# Reading a nanobody interface on ribosomal protein bL21

A glutamine on a β-strand stood at the centre of this site, offering hydrogen bonds through both its side chain and its backbone. It belonged to the target, Saprospira bL21, a protein of the large ribosomal subunit. The binder was a 124-residue nanobody, numbered here sequentially rather than by an antibody scheme. All structures and binding effects described are model predictions, not experimental findings.

Target sequence: MYAIVEIKGQQFKVSEGQEIFVHRLDAKEGDQVTFDKVLLLAKDDTYQVGQPTVEAKVNTTVLEHLKGDKVIVFKKKRRKGYRKKNGHRQSFTKIKIDSIA

Starting nanobody: QVQLQQSGGGLVQAGGSLRLSCAASGRTSSIDYTGWFRQAPGKEREFVGGILWKFKFPTYADSVRGRFTISRDDAKATVYLQMNSLKPEDTAVYYCATDGDNGALTDEEYYDIWGQGTQVTVSS

Predicted structure:
Amino acid sequence: MYAIVEIKGQQFKVSEGQEIFVHRLDAKEGDQVTFDKVLLLAKDDTYQVGQPTVEAKVNTTVLEHLKGDKVIVFKKKRRKGYRKKNGHRQSFTKIKIDSIA
Amino acid sequence: QVQLQQSGGGLVQAGGSLRLSCAASGRTSSIDYTGWFRQAPGKEREFVGGILWKFKFPTYADSVRGRFTISRDDAKATVYLQMNSLKPEDTAVYYCATDGDNGALTDEEYYDIWGQGTQVTVSS
């Protein structure tokens, strides 16, 4: 089961247990944050689409806050050889997807 | 192991329409989501829309919602971007992209495989 959810103007495909980076949230590490801008909810071979949103919620826990250069380094380390400069383009919050319901 | 070949584009008057194509080859069975991006001169690349392959479910940026439509042809492994009611501000190089990992579908950093780009110019 997964959902497409809109968070801070960006769209994410998320599954339970996944950790993702979103634009900085006004929340503390350990806080629980719920997102309800769910565009699609998919389960097995079926799906629901919203007009504009589905009746579903994405429950998350705030893990940490970081600068954009740290996020880029984490993503690109796995590919090797990628480098991006400057560390204050964007602030991000790492969240864990606790449940989708 | 996936390659994307773009086609379409060109010059059109405001109010007109164009259809862009993004043909995938190679291990196309592994493709999950294909996104469309555009970059106007002097600006950063921005998300336009995309499509989940399994359900043919499109998502759109607010700036193009209602004017652009994204579809997919299973037999040709090709994604289309139908652009209607074009405005001069839609002038850009358009890119399709796929094969991403961990992140926002709307973020260019999500995607590893990119098409070569197609110029669209909308005259007033």
């Amino acid at each position: 089961m997964y959902a497409i959810v809109e968070i801070k103007g960006q769209q994410f495909k998320v599954s339970e247990g996944q950790e993702i980076f979103v634009h900085r949230l006004d929340a503390k590490e350990g806080d629980q944050v719920t997102f309800d801008k769910v565009l699609l909810l998919a389960k097995d071979d079926t799906y629901q689409v919203g007009q504009p949103t589905v009746e579903a919620k994405v429950n998350t826990t705030v893990l940490e806050h970081l600068k954009g250069d740290k996020v880029i380094v984490f993503k690109k380390k796995r590919r090797k050889g990628y480098r991006k400069k400057n560390g204050h383009r964007q602030s991000f919050t790492k969240i864990k997807i606790d449940s989708i319901a | 192991q996936v390659q994307l070949q773009q086609s379409g584009g060109g010059l059109v008057q405001a109010g007109g329409s164009l259809r862009l194509s993004c043909a995938a080859s190679g291990r196309t069975s592994s493709i999950d989501y294909t996104g469309w991006f555009r970059q106007a001169p002097g600006k950063e690349r921005e998300f336009v829309g995309g499509i989940l392959w399994k359900f043919k479910f499109p998502t759109y940026a607010d700036s193009v919602r209602g004017r652009f439509t994204i579809s997919r042809d299973d037999a040709k492994a090709t994604v289309y971007l139908q652009m209607n009611s074009l405005k001069p501000e839609d002038t850009a190089v358009y890119y399709c992209a796929t094969d991403g990992d961990n992140g926002a579908l709307t973020d260019e950093e999500y995607y590893d495989i990119w098409g070569q780009g197609t110029q669209v110019t909308v005259s007033s």

In the starting model, the binder's CDR2 and CDR3 loops met at that glutamine, Gln11. CDR2 also covered a hydrophobic patch around the target's Ile4 and Leu40, while acidic CDR3 residues reached a basic region around Lys75 and Arg79. Each design was made from, and compared with, the best sequence so far, called the parent sequence.

## 1. L52I + D101S

With L52I + D101S, predicted binding suffered, and the parent sequence was kept. The binder's Leu52, in CDR2, had rested against the target's Tyr2, Ile4 and Leu40, whereas isoleucine reached only Ile4. Its CDR2 neighbours Phe57 and Thr59 also lost touch with Ile4. Neither Asp101 nor Ser101 in CDR3 held a steady contact. Branching closer to the backbone may have spoiled the fit at position 52, but the changes were not tested separately.

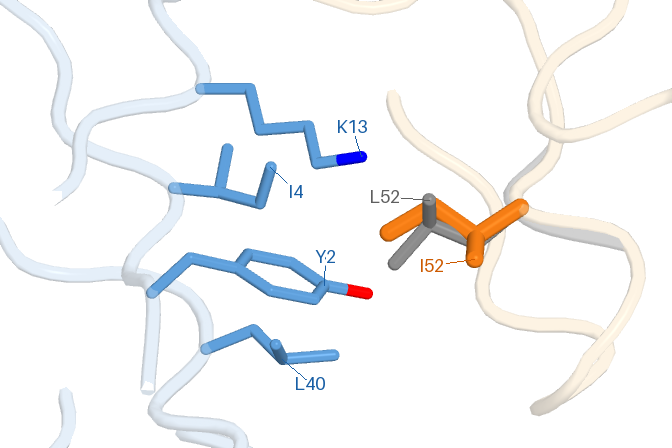
L52I beside the target's Tyr2, Ile4 and Leu40, with the old side chain gray, the new one orange and target residues blue. Only one of the repeated predictions is pictured each time, with dashes for its possible hydrogen bonds; the text counts only contacts that most of the models share.

## 2. K54M

Assessed next was K54M, which was predicted to fall far short of the parent sequence and was dropped. Lys54 in CDR2 had formed a salt bridge with the target's Asp45 and a hydrogen bond to the backbone of Asp44. The variant could not be placed on the target with confidence. Methionine is similarly long but uncharged, so this acidic loop probably needed a positive partner.

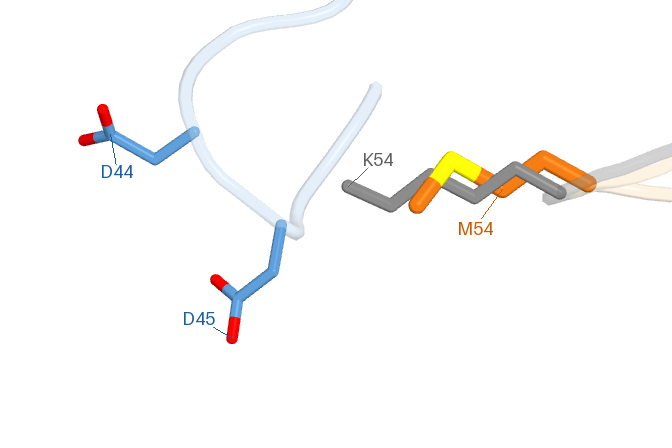
K54M beside the target's Asp44 and Asp45.

## 3. D107A

In this binder, D107A reduced predicted binding and was not retained. Asp107 in CDR3 had paired with the target's Lys75. Alanine instead lay against Gln10 and hydrogen-bonded to it through its own backbone. The binder's Asn102 gained contacts with Ile20 and Phe21, but its Phe57 slipped off Ile4 and Leu39. The new contacts apparently could not repay the lost salt bridge and packing.

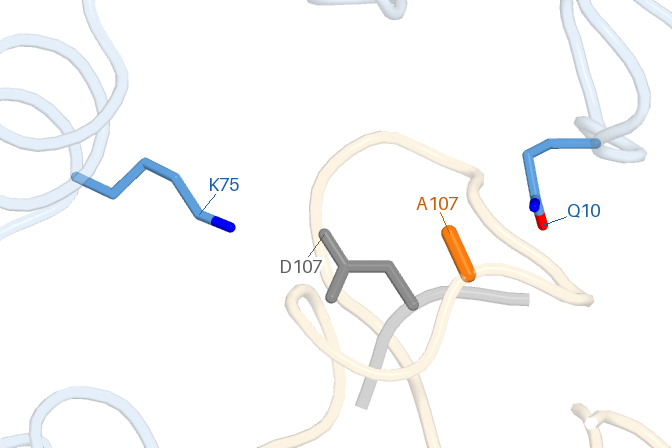
D107A with the target's Gln10 and Lys75.

## 4. N102H + T106Y

With N102H + T106Y, both in CDR3, the modelled association deteriorated, so the parent sequence stayed. Asn102 had only grazed the target, and histidine added a hydrogen bond to Gln18. Thr106 had touched the target's Gln10 and Gln11 and bonded to the Gln11 backbone, while tyrosine kept only the Gln10 contact. The binder also shifted, separating its Lys54 from the target's Asp44 and Asp45. A bulky ring may have fitted poorly beside the strand, though either change could have caused the move.

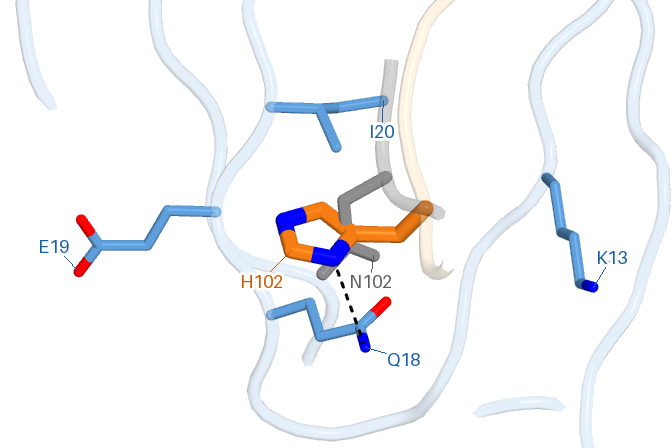
N102H near the target's Gln18, Glu19 and Ile20, with the old binder laid onto the new pose.

## 5. T59H + D107T

T59H + D107T greatly weakened predicted binding, and both changes were discarded. Thr59 in CDR2 had done two jobs, packing against the target's Ile4 and hydrogen-bonding to Gln11, and histidine did neither reliably. Thr107 exchanged the Lys75 salt bridge for a hydrogen bond to Gln10. Since removing that charge had already been costly in design 3, both changes plausibly contributed.

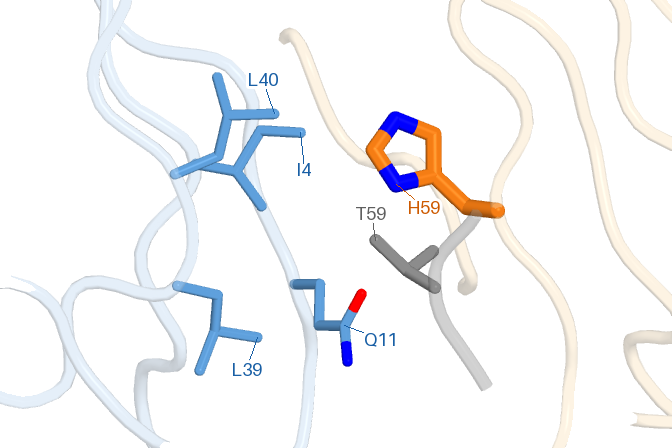
T59H among the target's Ile4, Gln11, Leu39 and Leu40.

## 6. G103I

As for G103I, predicted binding improved, and this design became the parent sequence. Gly103 in CDR3 had merely brushed the target's Phe12, whereas Ile103 formed a backbone-to-backbone hydrogen bond with Lys13. A side chain can matter through the backbone shape it encourages. Glycine is flexible and β-branched isoleucine favors an extended chain, so the change probably helped CDR3 line up along the target's strand.

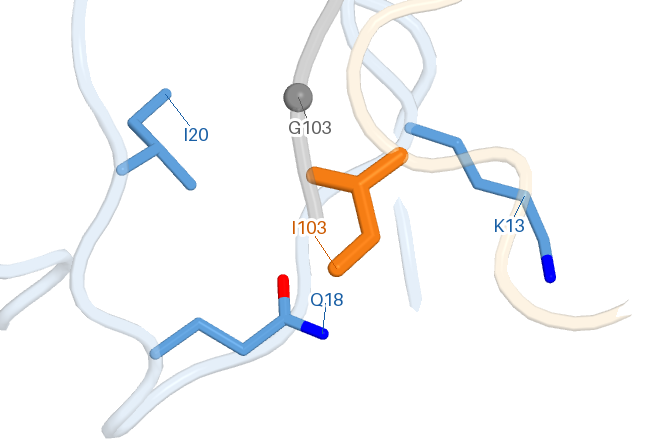
G103I near the target's Lys13, Gln18 and Ile20, with the old binder laid onto the new pose.

## 7. L105H

When L105H was assessed, the binder was predicted to do far worse than the parent sequence, which was kept. Leu105 in CDR3 had nestled among the target's Ile4, Gln11, Phe12 and Lys13, pairing its backbone with that of Gln11. With histidine, no reliable binding arrangement emerged. A flat, polar ring was presumably a poor substitute for an aliphatic side chain in this enclosed spot.

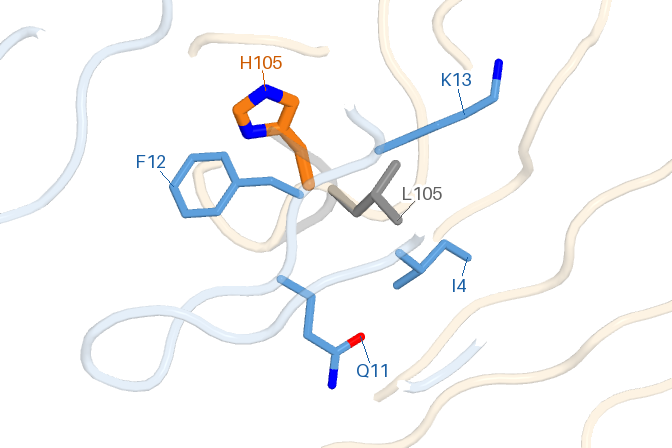
L105H with the target's Ile4, Gln11, Phe12 and Lys13, the variant laid onto the earlier design's pose.

## 8. N102T

In this binder, N102T left predicted binding about the same and was not adopted. Asparagine and threonine alike made only glancing contact with the target's Lys13. Exchanging small polar residues at the fringe of the interface seemed to offer little to gain or lose.

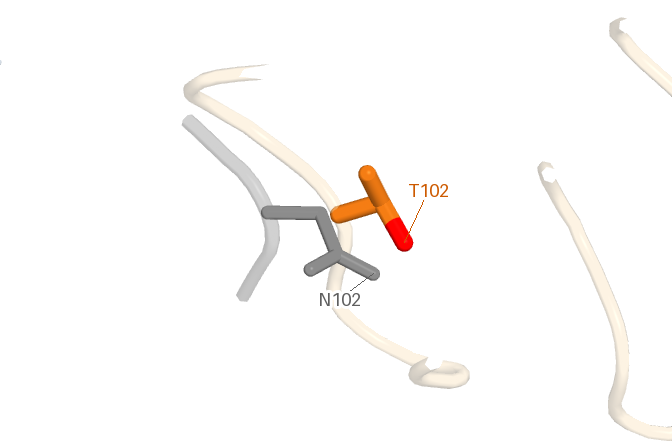
N102T, with no target residue close enough to be drawn.

## 9. E109D

With E109D, the modelled association improved, and the change was carried forward. In the parent sequence, Glu109 of CDR3 had only skimmed the target's Ile72, Lys85 and His88. Aspartate packed against Tyr82, hydrogen-bonded to it and formed a salt bridge with Lys85. The charge was unchanged, so the shorter side chain may have positioned it better in this particular complex.

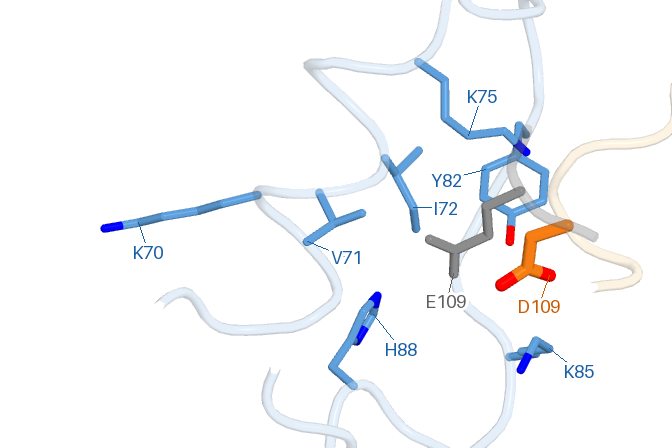
E109D near the target's Lys75, Tyr82, Lys85 and His88.

## 10. A104N

A104N had little effect on predicted binding, and the parent sequence stood. Like alanine, asparagine at this CDR3 position lay against the target's Phe12, and it added a hydrogen bond to Gln10. However, the binder's Thr106 lost its own bond to Gln10, Leu105 left Phe12, and Asp109 lost its salt bridge with Lys85. The gain and the losses appeared to cancel.

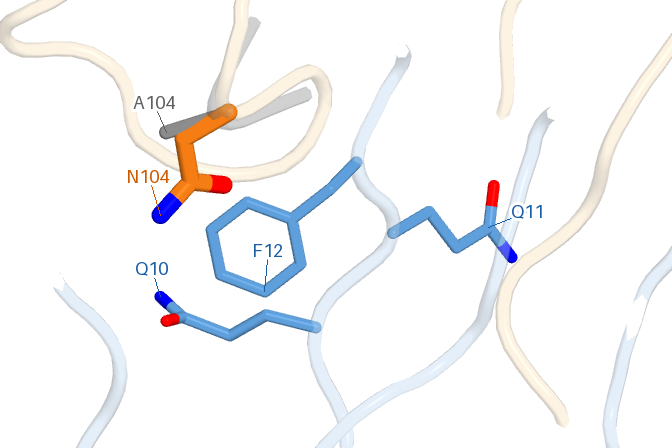
A104N beside the target's Gln10, Gln11 and Phe12.

## 11. F55I + A104N

In the case of F55I + A104N, predicted binding improved, and both changes entered the parent sequence. Phe55 in CDR2 had spread across the target's Ala42, Asp45, Thr46 and Tyr47. Isoleucine kept Tyr47 and reached Leu40 in the hydrophobic patch. Asn104 made the same contacts as in design 10. The binder's framework residue Phe47 now touched Gln11, while its Lys54 lost the bond to the Asp44 backbone.

Because A104N alone had been neutral, F55I was the likely source of the gain, although the two might have cooperated. A compact side chain against hydrophobic residues may have served better than a large ring against a partly polar loop.

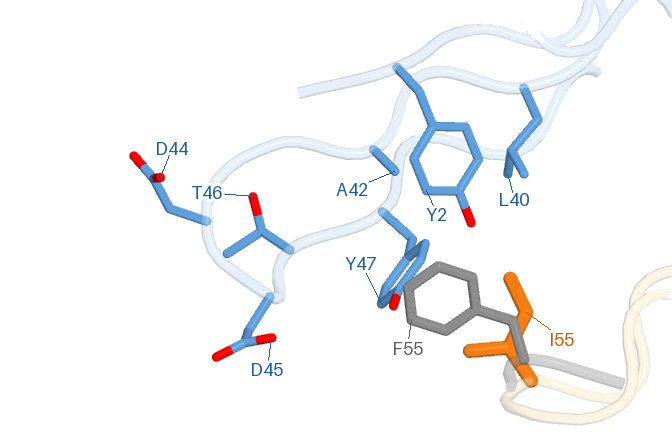
F55I among the target's Leu40, Ala42, Asp45, Thr46 and Tyr47.

## 12. Y33R + Y111H

On assessment of Y33R + Y111H, the binder ranked far below the parent sequence in predicted binding and was set aside. Tyr33 in CDR1 had just reached the target's Gln11, and Tyr111 in CDR3 had just reached Arg79. Neither replacement held a steady contact, and the binder's Leu105 came away from Lys13. These small differences did not explain so large a drop. The tyrosines may have supported the binder's own loops, or the added arginine may have been unwelcome near a basic target.

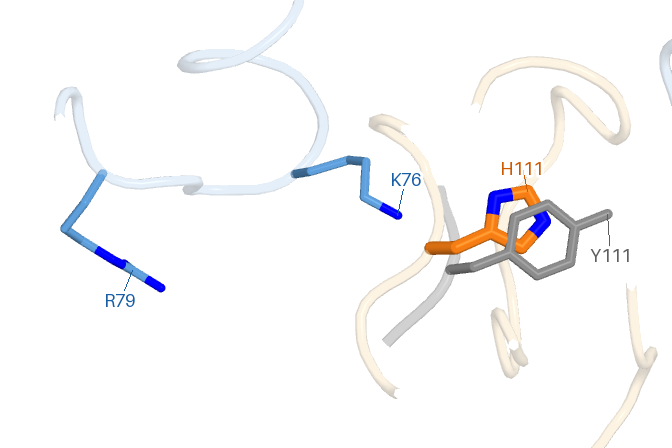
Y111H near the target's Lys76 and Arg79.

## 13. L105V + Y110E

In this binder, L105V + Y110E sharply reduced predicted binding, and neither change was kept. Val105 preserved the backbone pairing and packing with the target's Gln11 but lost leucine's contacts with Ile4 and Lys13. Tyr110, also in CDR3, had lain against Lys75, whereas glutamate made only a hydrogen bond from its backbone to Arg79. Both changes removed packing surface, so either could have been responsible, and the extra negative charge found no salt bridge.

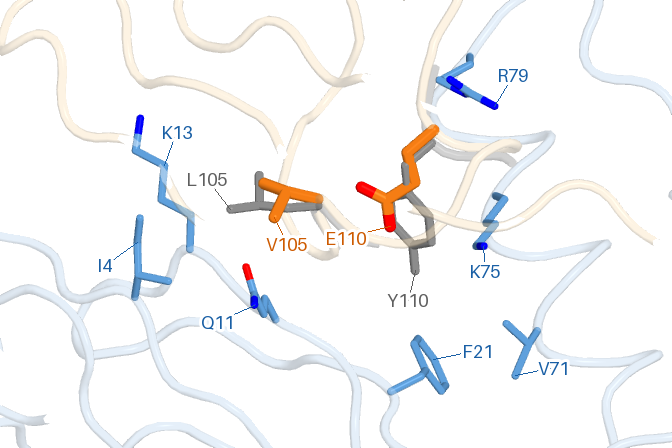
L105V + Y110E with the target's Ile4, Gln11, Lys13, Lys75 and Arg79.

## 14. F57Y + Y111E

With F57Y + Y111E, the modelled association deteriorated severely, leaving the parent sequence in place. Phe57 had sat among the target's Ile4, Leu39, Leu40 and Val49, while Tyr111 had been marginal to the interface. The variant yielded no trustworthy complex. Burying a hydroxyl in a hydrophobic patch is usually costly, which made F57Y a natural suspect. However, Tyr111 had also been replaced in design 12, so its loss could have mattered too.

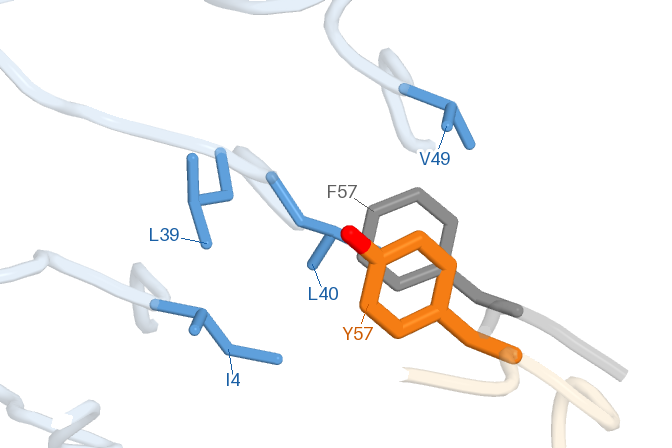
F57Y among the target's Ile4, Leu39, Leu40 and Val49.

## 15. D109E

D109E made little difference to predicted binding, and aspartate was retained. By now the binder's Asp109 was modelled in salt bridges with the target's Lys75 and Arg79. Glutamate kept only packing against Lys75, so the contacts did not account for the tie. This reversal qualified design 9: aspartate's advantage apparently depended on the surrounding sequence, and its partners in the basic region were not fixed.

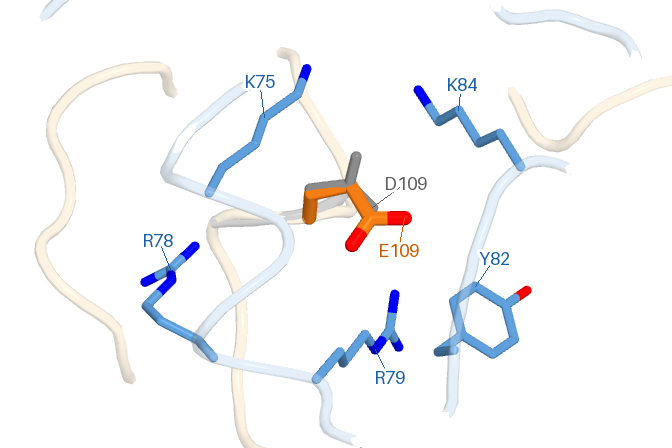
D109E near the target's Lys75, Arg78, Arg79 and Tyr82.

## 16. T59N + D112E

As for T59N + D112E, predicted binding suffered badly, and the design was dropped. Asn59 kept the hydrogen bond to the target's Gln11 but not threonine's packing on Ile4, and the binder's Phe47 lost contact with Gln11. Asp112 in CDR3 had paired with Arg78, whereas the longer glutamate found no steady partner. Each change conserved polarity or charge yet lost a contact, suggesting that shape mattered too, though their effects could not be separated.

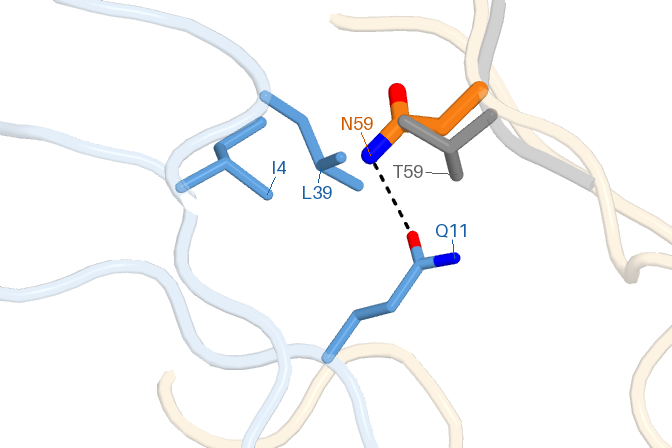
T59N with the target's Ile4, Gln11 and Leu39.

## 17. T59D + D112T

Once T59D + D112T was assessed, the binder was predicted to perform far below the parent sequence, which was kept. No dependable pose was found. Aspartate would have put a charge where Thr59 touched the target's Ile4, and threonine could not reproduce the salt bridge from Asp112 to Arg78. Both were plausible liabilities, but neither was isolated.

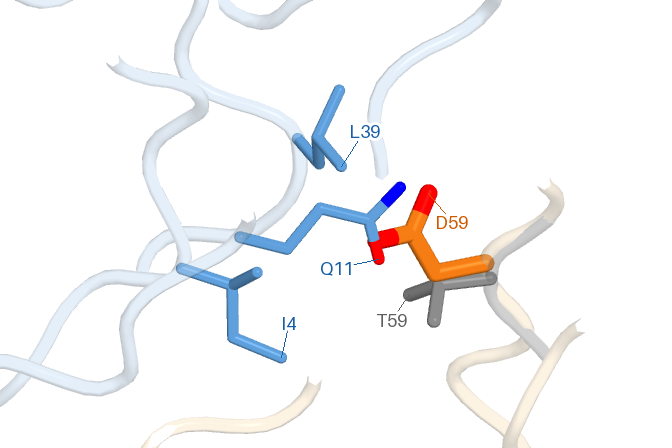
T59D with the target's Ile4, Gln11 and Leu39, the variant laid onto the earlier design's pose.

## The resulting nanobody

The best sequence overall was design 11, carrying F55I + G103I + A104N + E109D. It was predicted to bind far better than the starting nanobody, and its interface was modelled with confidence.

Final nanobody: QVQLQQSGGGLVQAGGSLRLSCAASGRTSSIDYTGWFRQAPGKEREFVGGILWKIKFPTYADSVRGRFTISRDDAKATVYLQMNSLKPEDTAVYYCATDGDNINLTDEDYYDIWGQGTQVTVSS

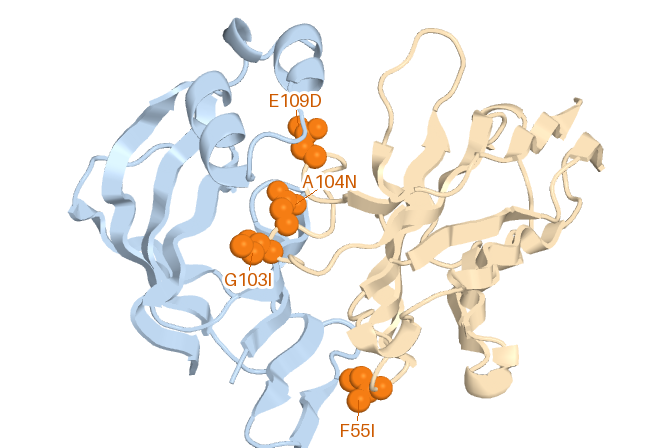
The final complex, with the target pale blue, the binder pale orange and side chains that differ from the start shown as orange spheres.

## What the target wanted from a binder

The predictions favored a CDR3 that paired its backbone with the target's strand at Gln11 and Lys13. On the binder, this meant isoleucine rather than glycine at 103 and leucine at 105, probably with a small hydroxyl-bearing residue at 106. Positions 102 and 104 tolerated the modest changes tried alone.

Over the target's Ile4, Leu39, Leu40, Tyr47 and Val49, they favored nonpolar CDR2 side chains: Leu52, Ile55 and Phe57. The binder's Thr59 suited the border, combining packing on Ile4 with a hydrogen bond to Gln11. Support for Leu52, Phe57, Thr59 and Thr106 came from paired changes and was therefore less direct.

Around this core, the predictions favored complementary charges: the binder's Lys54 against the target's Asp45, and acidic residues at 107, 109 and 112 against Lys75, Arg78 and Arg79. The binder's Asp32 and Glu108, paired with Lys13 and Lys85, fitted this pattern but were never varied.

The changes to avoid, by these predictions, were neutralizing Lys54 or Asp107, putting polar groups into the hydrophobic contacts, and shortening Leu105. Replacing the binder's tyrosines at 33, 110 and 111 also looked risky, even where they made little contact with the target.